The target is a PKD domain-containing protein from Tetrasphaera jenkinsii, or possibly one domain of it.

Target sequence: MAMITDAFHKTPLAAPQLTMQPPGGKTLVTLPNFFQVSWPDRGVLPGELDTLSAADWFGMNITLKPELNSITYSFGDGSTVGPTLNLGGPYPSGDITKTFDEAGEFQVSADAVYTGWVSIDGSEWIEIPGTVAIAGTPERVSVKTARNSLYLS

Starting minibinder: SLKLELKEDDDFGDAMLKFYAFVLELRKDKKMSKAEKIKEVKKAFKQVKKKFPGEDYEDQTEEYAIGQV

The two are predicted to dock like this:
């Protein structure tokens, strides 16, 4: 079990990434922003089976299954949402929203906590003790006050 | 009437920011009906798309903007 716990902690677990609506990395004070977790095309995703090399494990077939335990959203102004299993979404139904009160540059991120399960030579799933925290990639959001390009008639 | 103005040196992010600022100004207008505001949002969004036709506009972008008026 100690060797298996170490192997899980070394697993390249997928780091969550955020997308924002509106797109483009720029928004306005007072505008509600909708966030959604996206998963990169690399790393072991939540629920994805990771089978270790039998040569490294005395001929045993060790399969790891990571499970998403929580996401915590950070908006760069000290505010957070979570821990939660809510992955957000776009307007109108997305639940992970943020309205900034001041202009500035903010680093937004989603941080994952994983638990894991192991199967040895096709055994039933055994829970791996402990959790693994994976920091998400921060995204820069530029928040501005409104500037209008208006024609009055 | 209010109009969206996109300058030659605006990049996509700037244009989208101006678009949302225009939407917020429509929201403040007490004389226009909601239907009239929606029409103006759609017209303004077409201007952005004409200037930046190669950009990836999420399907919900127009719906999001309409929801703010």
């Amino acid at each position: 079990m100690a060797m298996i716990t170490d192997a899980f902690h070394k697993t390249p677990l997928a780091a969550p990434q955020l997308t924002m609506q509106p797109p483009g990395g720029k928004t306005l004070v007072t505008l509600p922003n909708f966030f959604q977790v996206s998963w990169p095309d690399r790393g072991v995703l939540p629920g994805e089976l990771d089978t270790l090399s039998a040569a490294d494990w005395f001929g045993m077939n060790i399969t790891l299954k990571p499970e998403l335990n929580s996401i915590t959203y950070s908006f760069g102004d000290g505010s957070t949402v979570g821990p939660t299993l809510n992955l957000g979404g776009p307007y109108p139904s997305g639940d992970i929203t943020k309205t900034f009160d001041e202009a500035g540059e903010f680093q937004v991120s989603a941080d994952a906590v994983y638990t894991g399960w192991v199967s040895i030579d096709g055994s039933e799933w055994i829970e791996i003790p402990g959790t693994v925290a994976i920091a998400g990639t921060p995204e820069r959001v530029s928040v501005k006050t409104a500037r209008n390009s208006l024609y009055l008639s | 009437s209010l109009k969206l103005e996109l300058k030659e040196d605006d990049d996509f992010g700037d244009a989208m920011l101006k678009f949302y600022a225009f939407v917020l100004e429509l929201r403040k207008d007490k004389k226009m009906s909601k239907a009239e505001k929606i029409k103006e949002v759609k017209k303004a969004f077409k201007q952005v798309k004409k200037k930046f036709p190669g950009e990836d506009y999420e399907d919900q972008t127009e719906e999001y903007a309409i929801g703010q008026v």

Every structure here, and every rise, fall or lack of change in binding, is a computed estimate rather than a measurement.

The binder's Ser1 begins a loop, and its backbone hydrogen-bonds to the target's Ser153. Which binds more strongly, the Ser1→Glu mutant or the starting design? Neither; they are predicted to be equivalent. Glu1 only grazes that serine, suggesting that the bond contributes little. The starting design remains the current lead.

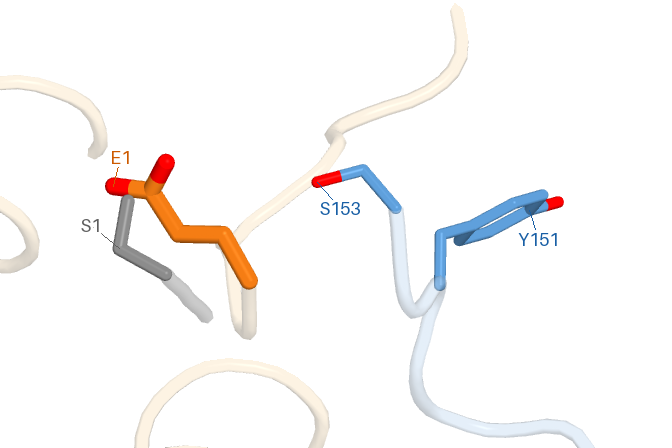
Ser1→Glu beside the target's Tyr151 and Ser153, with the old side chain gray, the new one orange and target residues blue. Here and below, any dashes link polar atoms that lie close in one sampled model; the discussion ignores those that don't recur across predictions.

Leu17, in the binder's first helix, lies against the target's Lys26, Thr27, Leu28 and Lys144, while the binder's loop residue Gln60 rests on target Pro90. After Leu17→Met/Gln60→Asn, how well does it bind? Better, by prediction, and this becomes the current lead. Met17 covers target Lys26, Thr27 and Leu28, and Asn60 hydrogen-bonds to target Gln21 and the backbone of Tyr91. The binder's Arg27 also gains a hydrogen bond to target Thr30. The shorter amide may be better placed for bonding, but neither change can be credited alone.

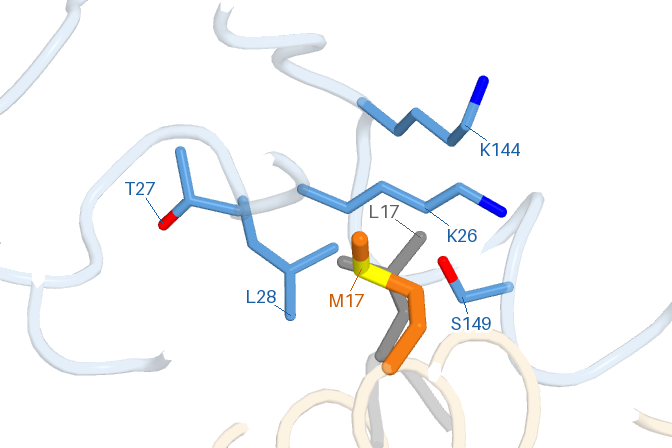
Leu17→Met with the target's Lys26, Thr27, Leu28 and Lys144.

Tyr64, in the binder's third helix, nestles among the target's Gln21, Pro22, Leu31, Phe34 and Tyr91 and hydrogen-bonds to the backbone of Pro32. Would Tyr64→Phe be a gain or a loss? Neither, according to the prediction, so Tyr64 stays. Phenylalanine gives up the hydrogen bond but keeps the packing, which suggests that the ring matters more than the hydroxyl.

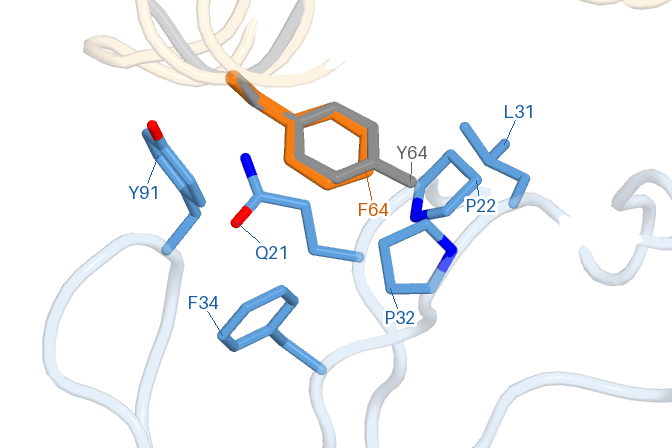
Tyr64→Phe among the target's Gln21, Pro22, Leu31, Pro32, Phe34 and Tyr91.

The binder's Asn60 bonds to the target's Gln21 and the backbone of Tyr91. How does Asn60→His rank against the current lead? The lead is predicted to bind far more strongly. The mutant cannot be placed on the target with confidence, so its contacts are unknown. A bulkier ring may be unable to reproduce the bonding geometry of a small amide.

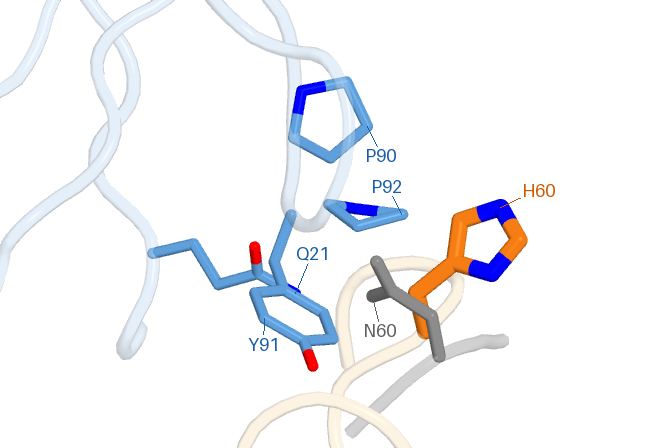
Asn60→His near the target's Gln21, Pro90 and Tyr91.

Leu24, in the binder's first helix, meets target Leu28, and Glu58, in a binder loop, brushes target Met20 and Gln21. How well does Leu24→Arg/Glu58→Met bind? Less well than the current lead, by prediction. Arg24 lies on target Leu31, and Met58 on target Met20, Gln21 and Pro23, but the hydrogen bonds from binder Asn60 to target Gln21 and binder Arg27 to target Thr30 disappear. A charge among leucines could be costly, though either change may be responsible.

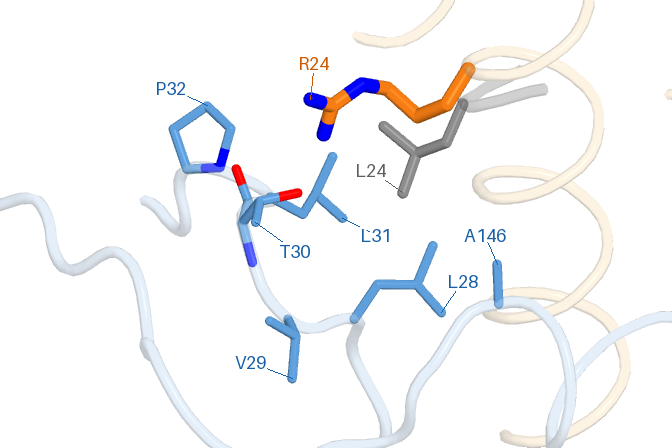
Leu24→Arg near the target's Leu28, Thr30 and Leu31.

The binder's Met17 spans the target's strand residues Lys26, Thr27 and Leu28. Is Met17→Ser a gain or a loss? A predicted loss, so Met17 stays. Ser17 hydrogen-bonds to target Ser149 but gives up the packing, and binder Arg27 loses its bond to target Thr30. A small polar group probably cannot replace a long nonpolar one here.

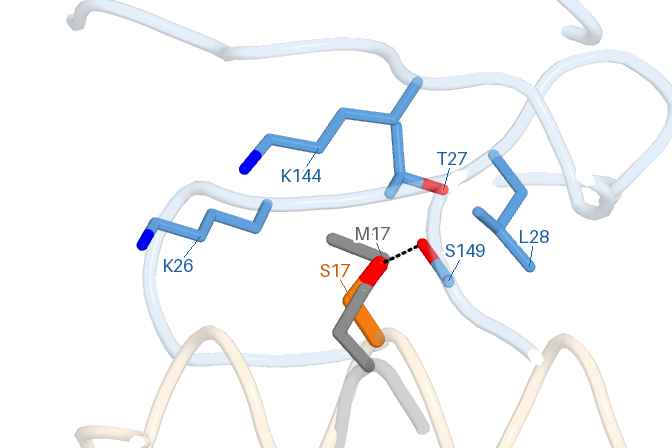
Met17→Ser with the target's Lys26, Thr27, Leu28 and Ser149.

Glu5, in the binder's opening loop, now makes only glancing contact with target Ser153. Which binds more strongly, Glu5→Ile or the current lead? The mutant appears stronger in the model and becomes the lead. Ile5 merely skims target Leu152 and Ser153, while binder Leu24 gains contact with target Leu31. Removing a negative charge near the end of the target chain may help, but the contacts do not clearly explain the gain.

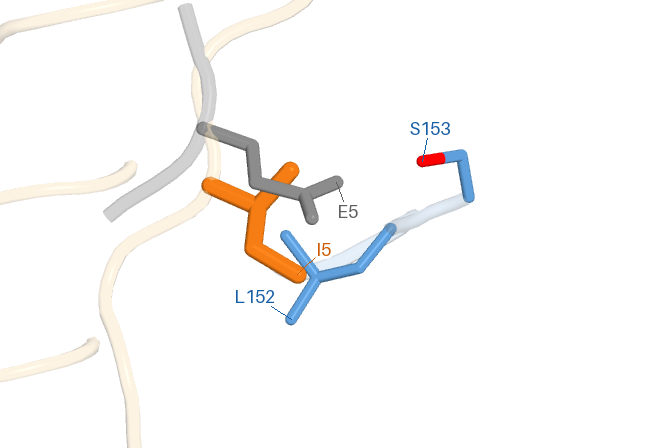
Glu5→Ile beside the target's Leu152 and Ser153.

In this lead, the binder's Met17 reaches target Lys144 as well as Lys26, Thr27 and Leu28. After Met17→Ser on this background, how well does it bind? Much less well, the prediction says. Serine hardly reaches the target, and binder Arg27 again lets go of target Thr30. A salt bridge from binder Asp11 to target Lys26 appears but evidently cannot make up for the lost packing.

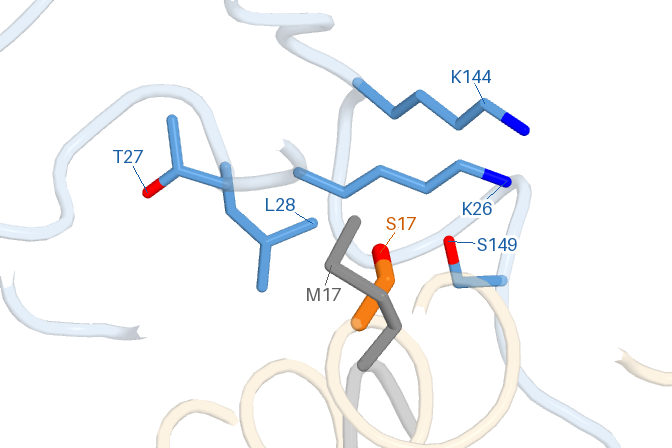
Met17→Ser near the target's Lys26, Thr27, Leu28 and Lys144.

With the binder's Met17 still covering that patch, would Met17→Gln be a gain or a loss? A computed loss, and methionine is kept. Gln17 is long enough to lie against target Leu28 and Lys144, and it hydrogen-bonds to the backbone of target Thr27. Length alone seems insufficient: leucine and the hydrocarbon stems of lysines probably prefer a nonpolar partner.

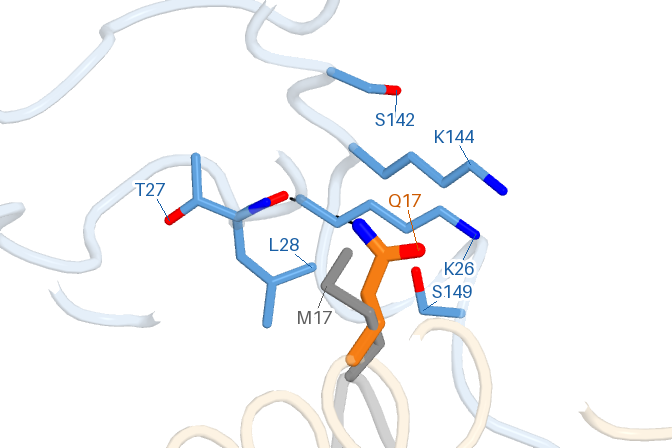
Met17→Gln with the target's Lys26, Thr27, Leu28 and Lys144.

Gln68, in the binder's third helix, rests on target Pro32. How does Gln68→Val rank against the current lead? The mutant is predicted to bind more strongly and takes over as lead. Val68 contacts both Leu31 and Pro32 of the target. A compact nonpolar side chain plausibly suits this greasy loop better than an amide that must shed water to approach it.

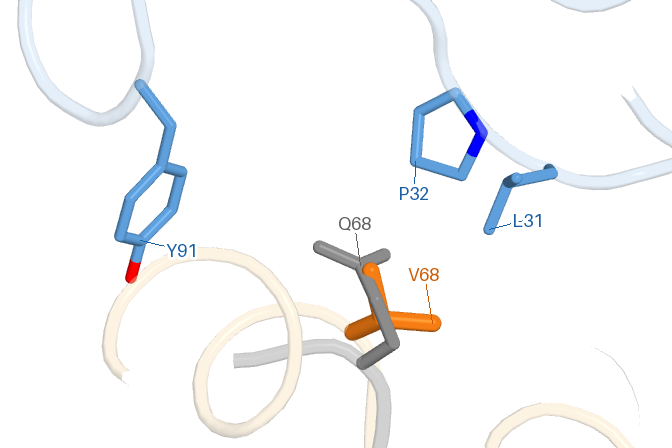
Gln68→Val beside the target's Leu31, Pro32 and Tyr91.

Tyr20, in the binder's first helix, leans on the target's Pro22 and Leu31. After Tyr20→Gln, how well does the binder hold on? Far less well, by prediction, so Tyr20 stays. Gln20 touches the same residues, but binder Arg27 loses its hydrogen bonds to target Thr30, and binder Met17 slips off target Thr27. The broad ring probably fills this space and steadies the helix in a way that a slim amide cannot.

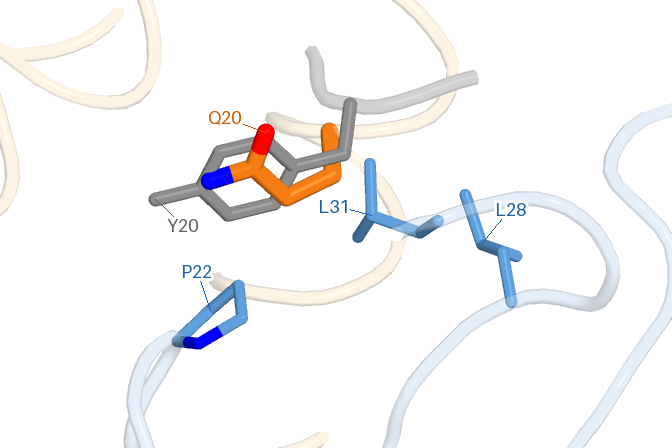
Tyr20→Gln with the target's Pro22, Leu28 and Leu31.

The binder's Ser1 now only brushes target Ser153. Would Ser1→Asp be a gain or a loss? Neither is predicted, and the lead is unchanged. Asp1 hydrogen-bonds to that serine through its backbone, but bonds between exposed chain ends probably add little, since water competes for them.

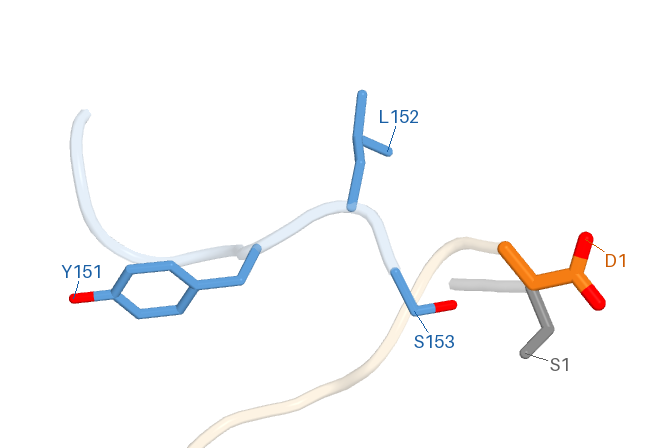
Ser1→Asp near the target's Tyr151, Leu152 and Ser153.

Next along the binder's loop, Leu2 sits against target Leu152. Which binds more strongly, Leu2→Met or the current lead? Neither; they look equivalent in the model, and Leu2 stays. Met2 scarcely reaches that leucine, so this contact seems dispensable.

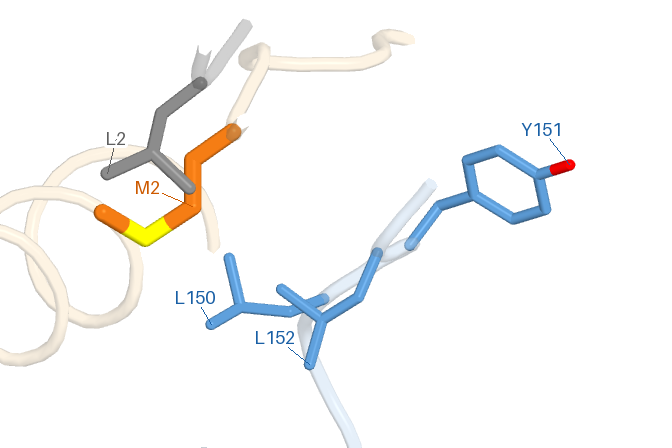
Leu2→Met beside the target's Leu150, Tyr151 and Leu152.

The binder's Met17 covers target Lys26, Thr27, Leu28 and Lys144, whereas its helix neighbor Lys18 has no lasting contact. How well does Met17→Gln/Lys18→Ile bind? About as well as the current lead, by prediction, so neither change is adopted. Gln17 bonds to the target's Thr27 backbone and touches Leu28. Binder Ile18 and Asp10 engage target Tyr151, and binder Asp14 forms a salt bridge with target Lys26. Since glutamine alone was unfavorable in an earlier lead, Ile18 may be compensating, although it is not tested separately.

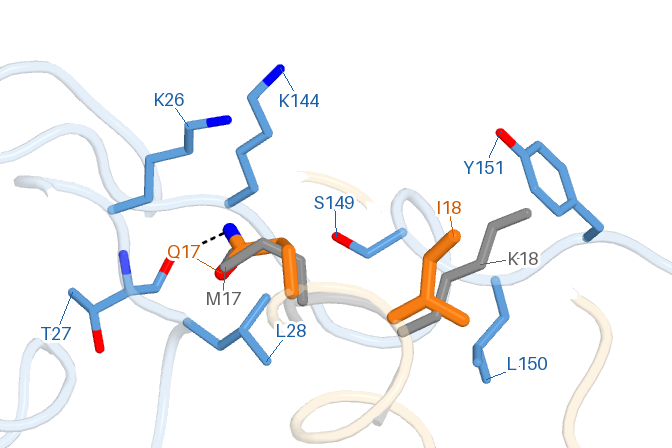
Met17→Gln/Lys18→Ile with the target's Thr27, Leu28, Lys144 and Tyr151.

In the current lead, the binder's loop residue Glu58 lies against target Pro23. Is Glu58→Gly a gain or a loss? Neither, in the prediction, and Glu58 stays. Glycine makes no persistent contact with the target, so this side chain appears to contribute little.

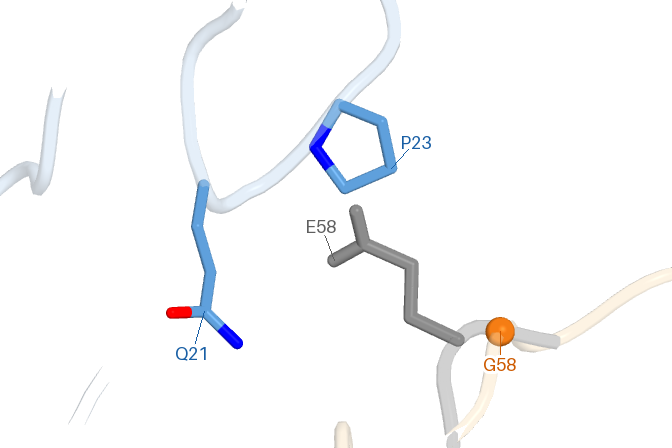
Glu58→Gly near the target's Gln21 and Pro23.

Phe22, within the binder's first helix, just grazes target Leu150. How does Phe22→Pro rank against the current lead? The lead is predicted to bind far more strongly. Pro22 does settle against that leucine, but binder Glu25 loses contact with it, and binder Met17 leaves target Lys144. Proline lacks the backbone hydrogen that a helix needs, so it probably distorts the helix carrying much of the interface.

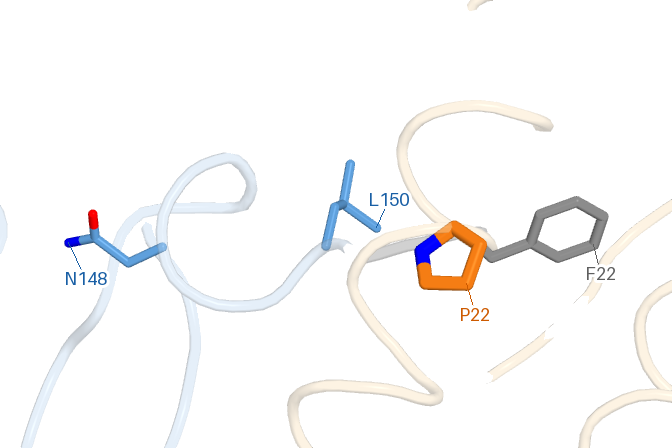
Phe22→Pro beside the target's Asn148 and Leu150.

The binder's Tyr64 still occupies the site formed by target Gln21, Pro22, Leu31, Phe34 and Tyr91, bonding to the Pro32 backbone. After Tyr64→Leu, how well does it bind? Far less well, by prediction, and Tyr64 stays. The model finds no reliable bound arrangement. Given that phenylalanine was tolerated, the site probably needs the size and flat face of an aromatic ring.

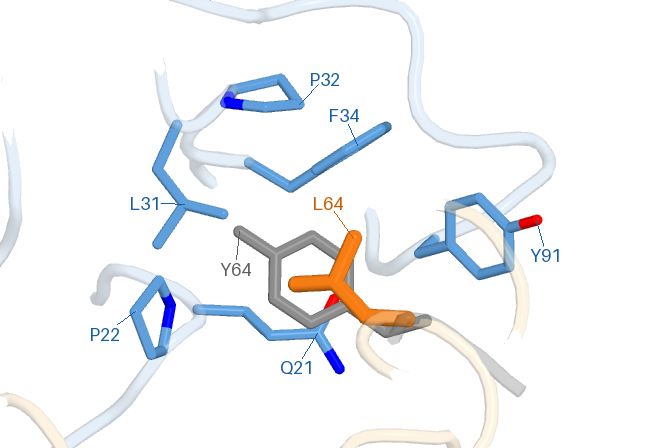
Tyr64→Leu among the target's Gln21, Pro22, Leu31, Pro32, Phe34 and Tyr91.

The binder's Phe22 remains in light contact with target Leu150. Would Phe22→Val be a gain or a loss? Neither, as computed, so the lead stands. Val22 touches that leucine just as lightly, although binder Met17 loses contact with target Lys144. The ring seems unnecessary, which supports the idea that proline's cost comes from its backbone.

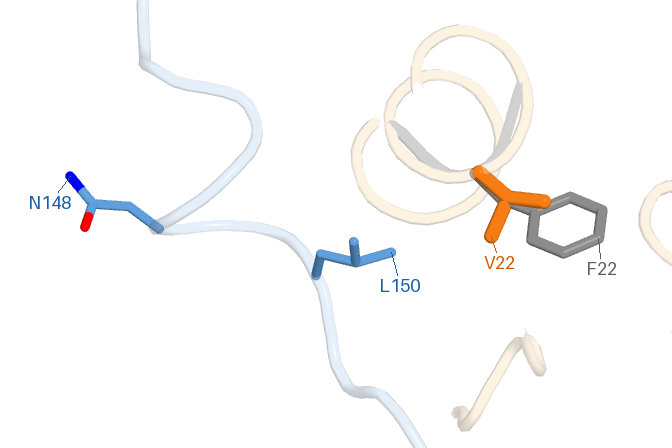
Phe22→Val beside the target's Asn148 and Leu150.

The best design overall carries Glu5→Ile/Leu17→Met/Gln60→Asn/Gln68→Val. It is predicted to bind far better than the starting design, with a confidently modelled interface in which its Ile5 rests on target Tyr151.

Final sequence: SLKLILKEDDDFGDAMMKFYAFVLELRKDKKMSKAEKIKEVKKAFKQVKKKFPGEDYEDNTEEYAIGVV

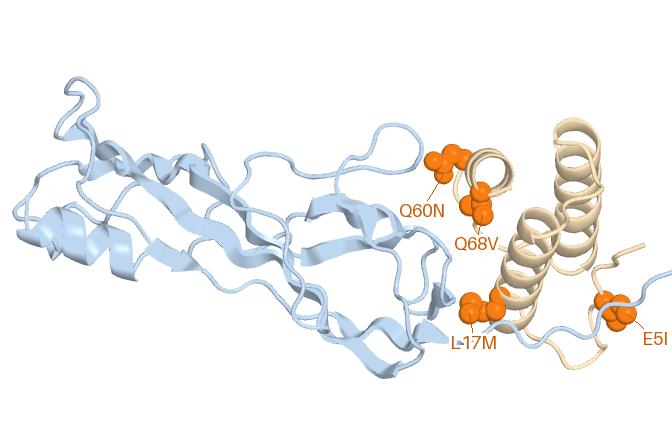
The whole final complex, with the target pale blue, the binder pale orange and side chains that differ from the start as orange spheres.

For this target, the predictions favor nonpolar cover over the surface around its Pro22, Leu28, Leu31 and Pro32. On the binder, that means an aromatic ring at position 64, either tyrosine or phenylalanine, with tyrosine at 20 and compact valine at 68. Binder position 17 suits a long nonpolar side chain such as methionine, lying across the target's Lys26 to Leu28 and Lys144. Leucine is the safer choice at binder position 24, although its replacement was tested only in a pair.

The favored designs also keep hydrogen bonds from binder Asn60 to target Gln21 and the Tyr91 backbone, and from binder Arg27 to target Thr30. Isoleucine is preferred to glutamate at binder position 5, for uncertain reasons, while positions 1, 2 and 58 look tolerant, and 22 accepts valine. The predictions argue against serine or an uncompensated glutamine at 17, glutamine at 20, histidine at 60, leucine at 64 and proline within the first helix at 22.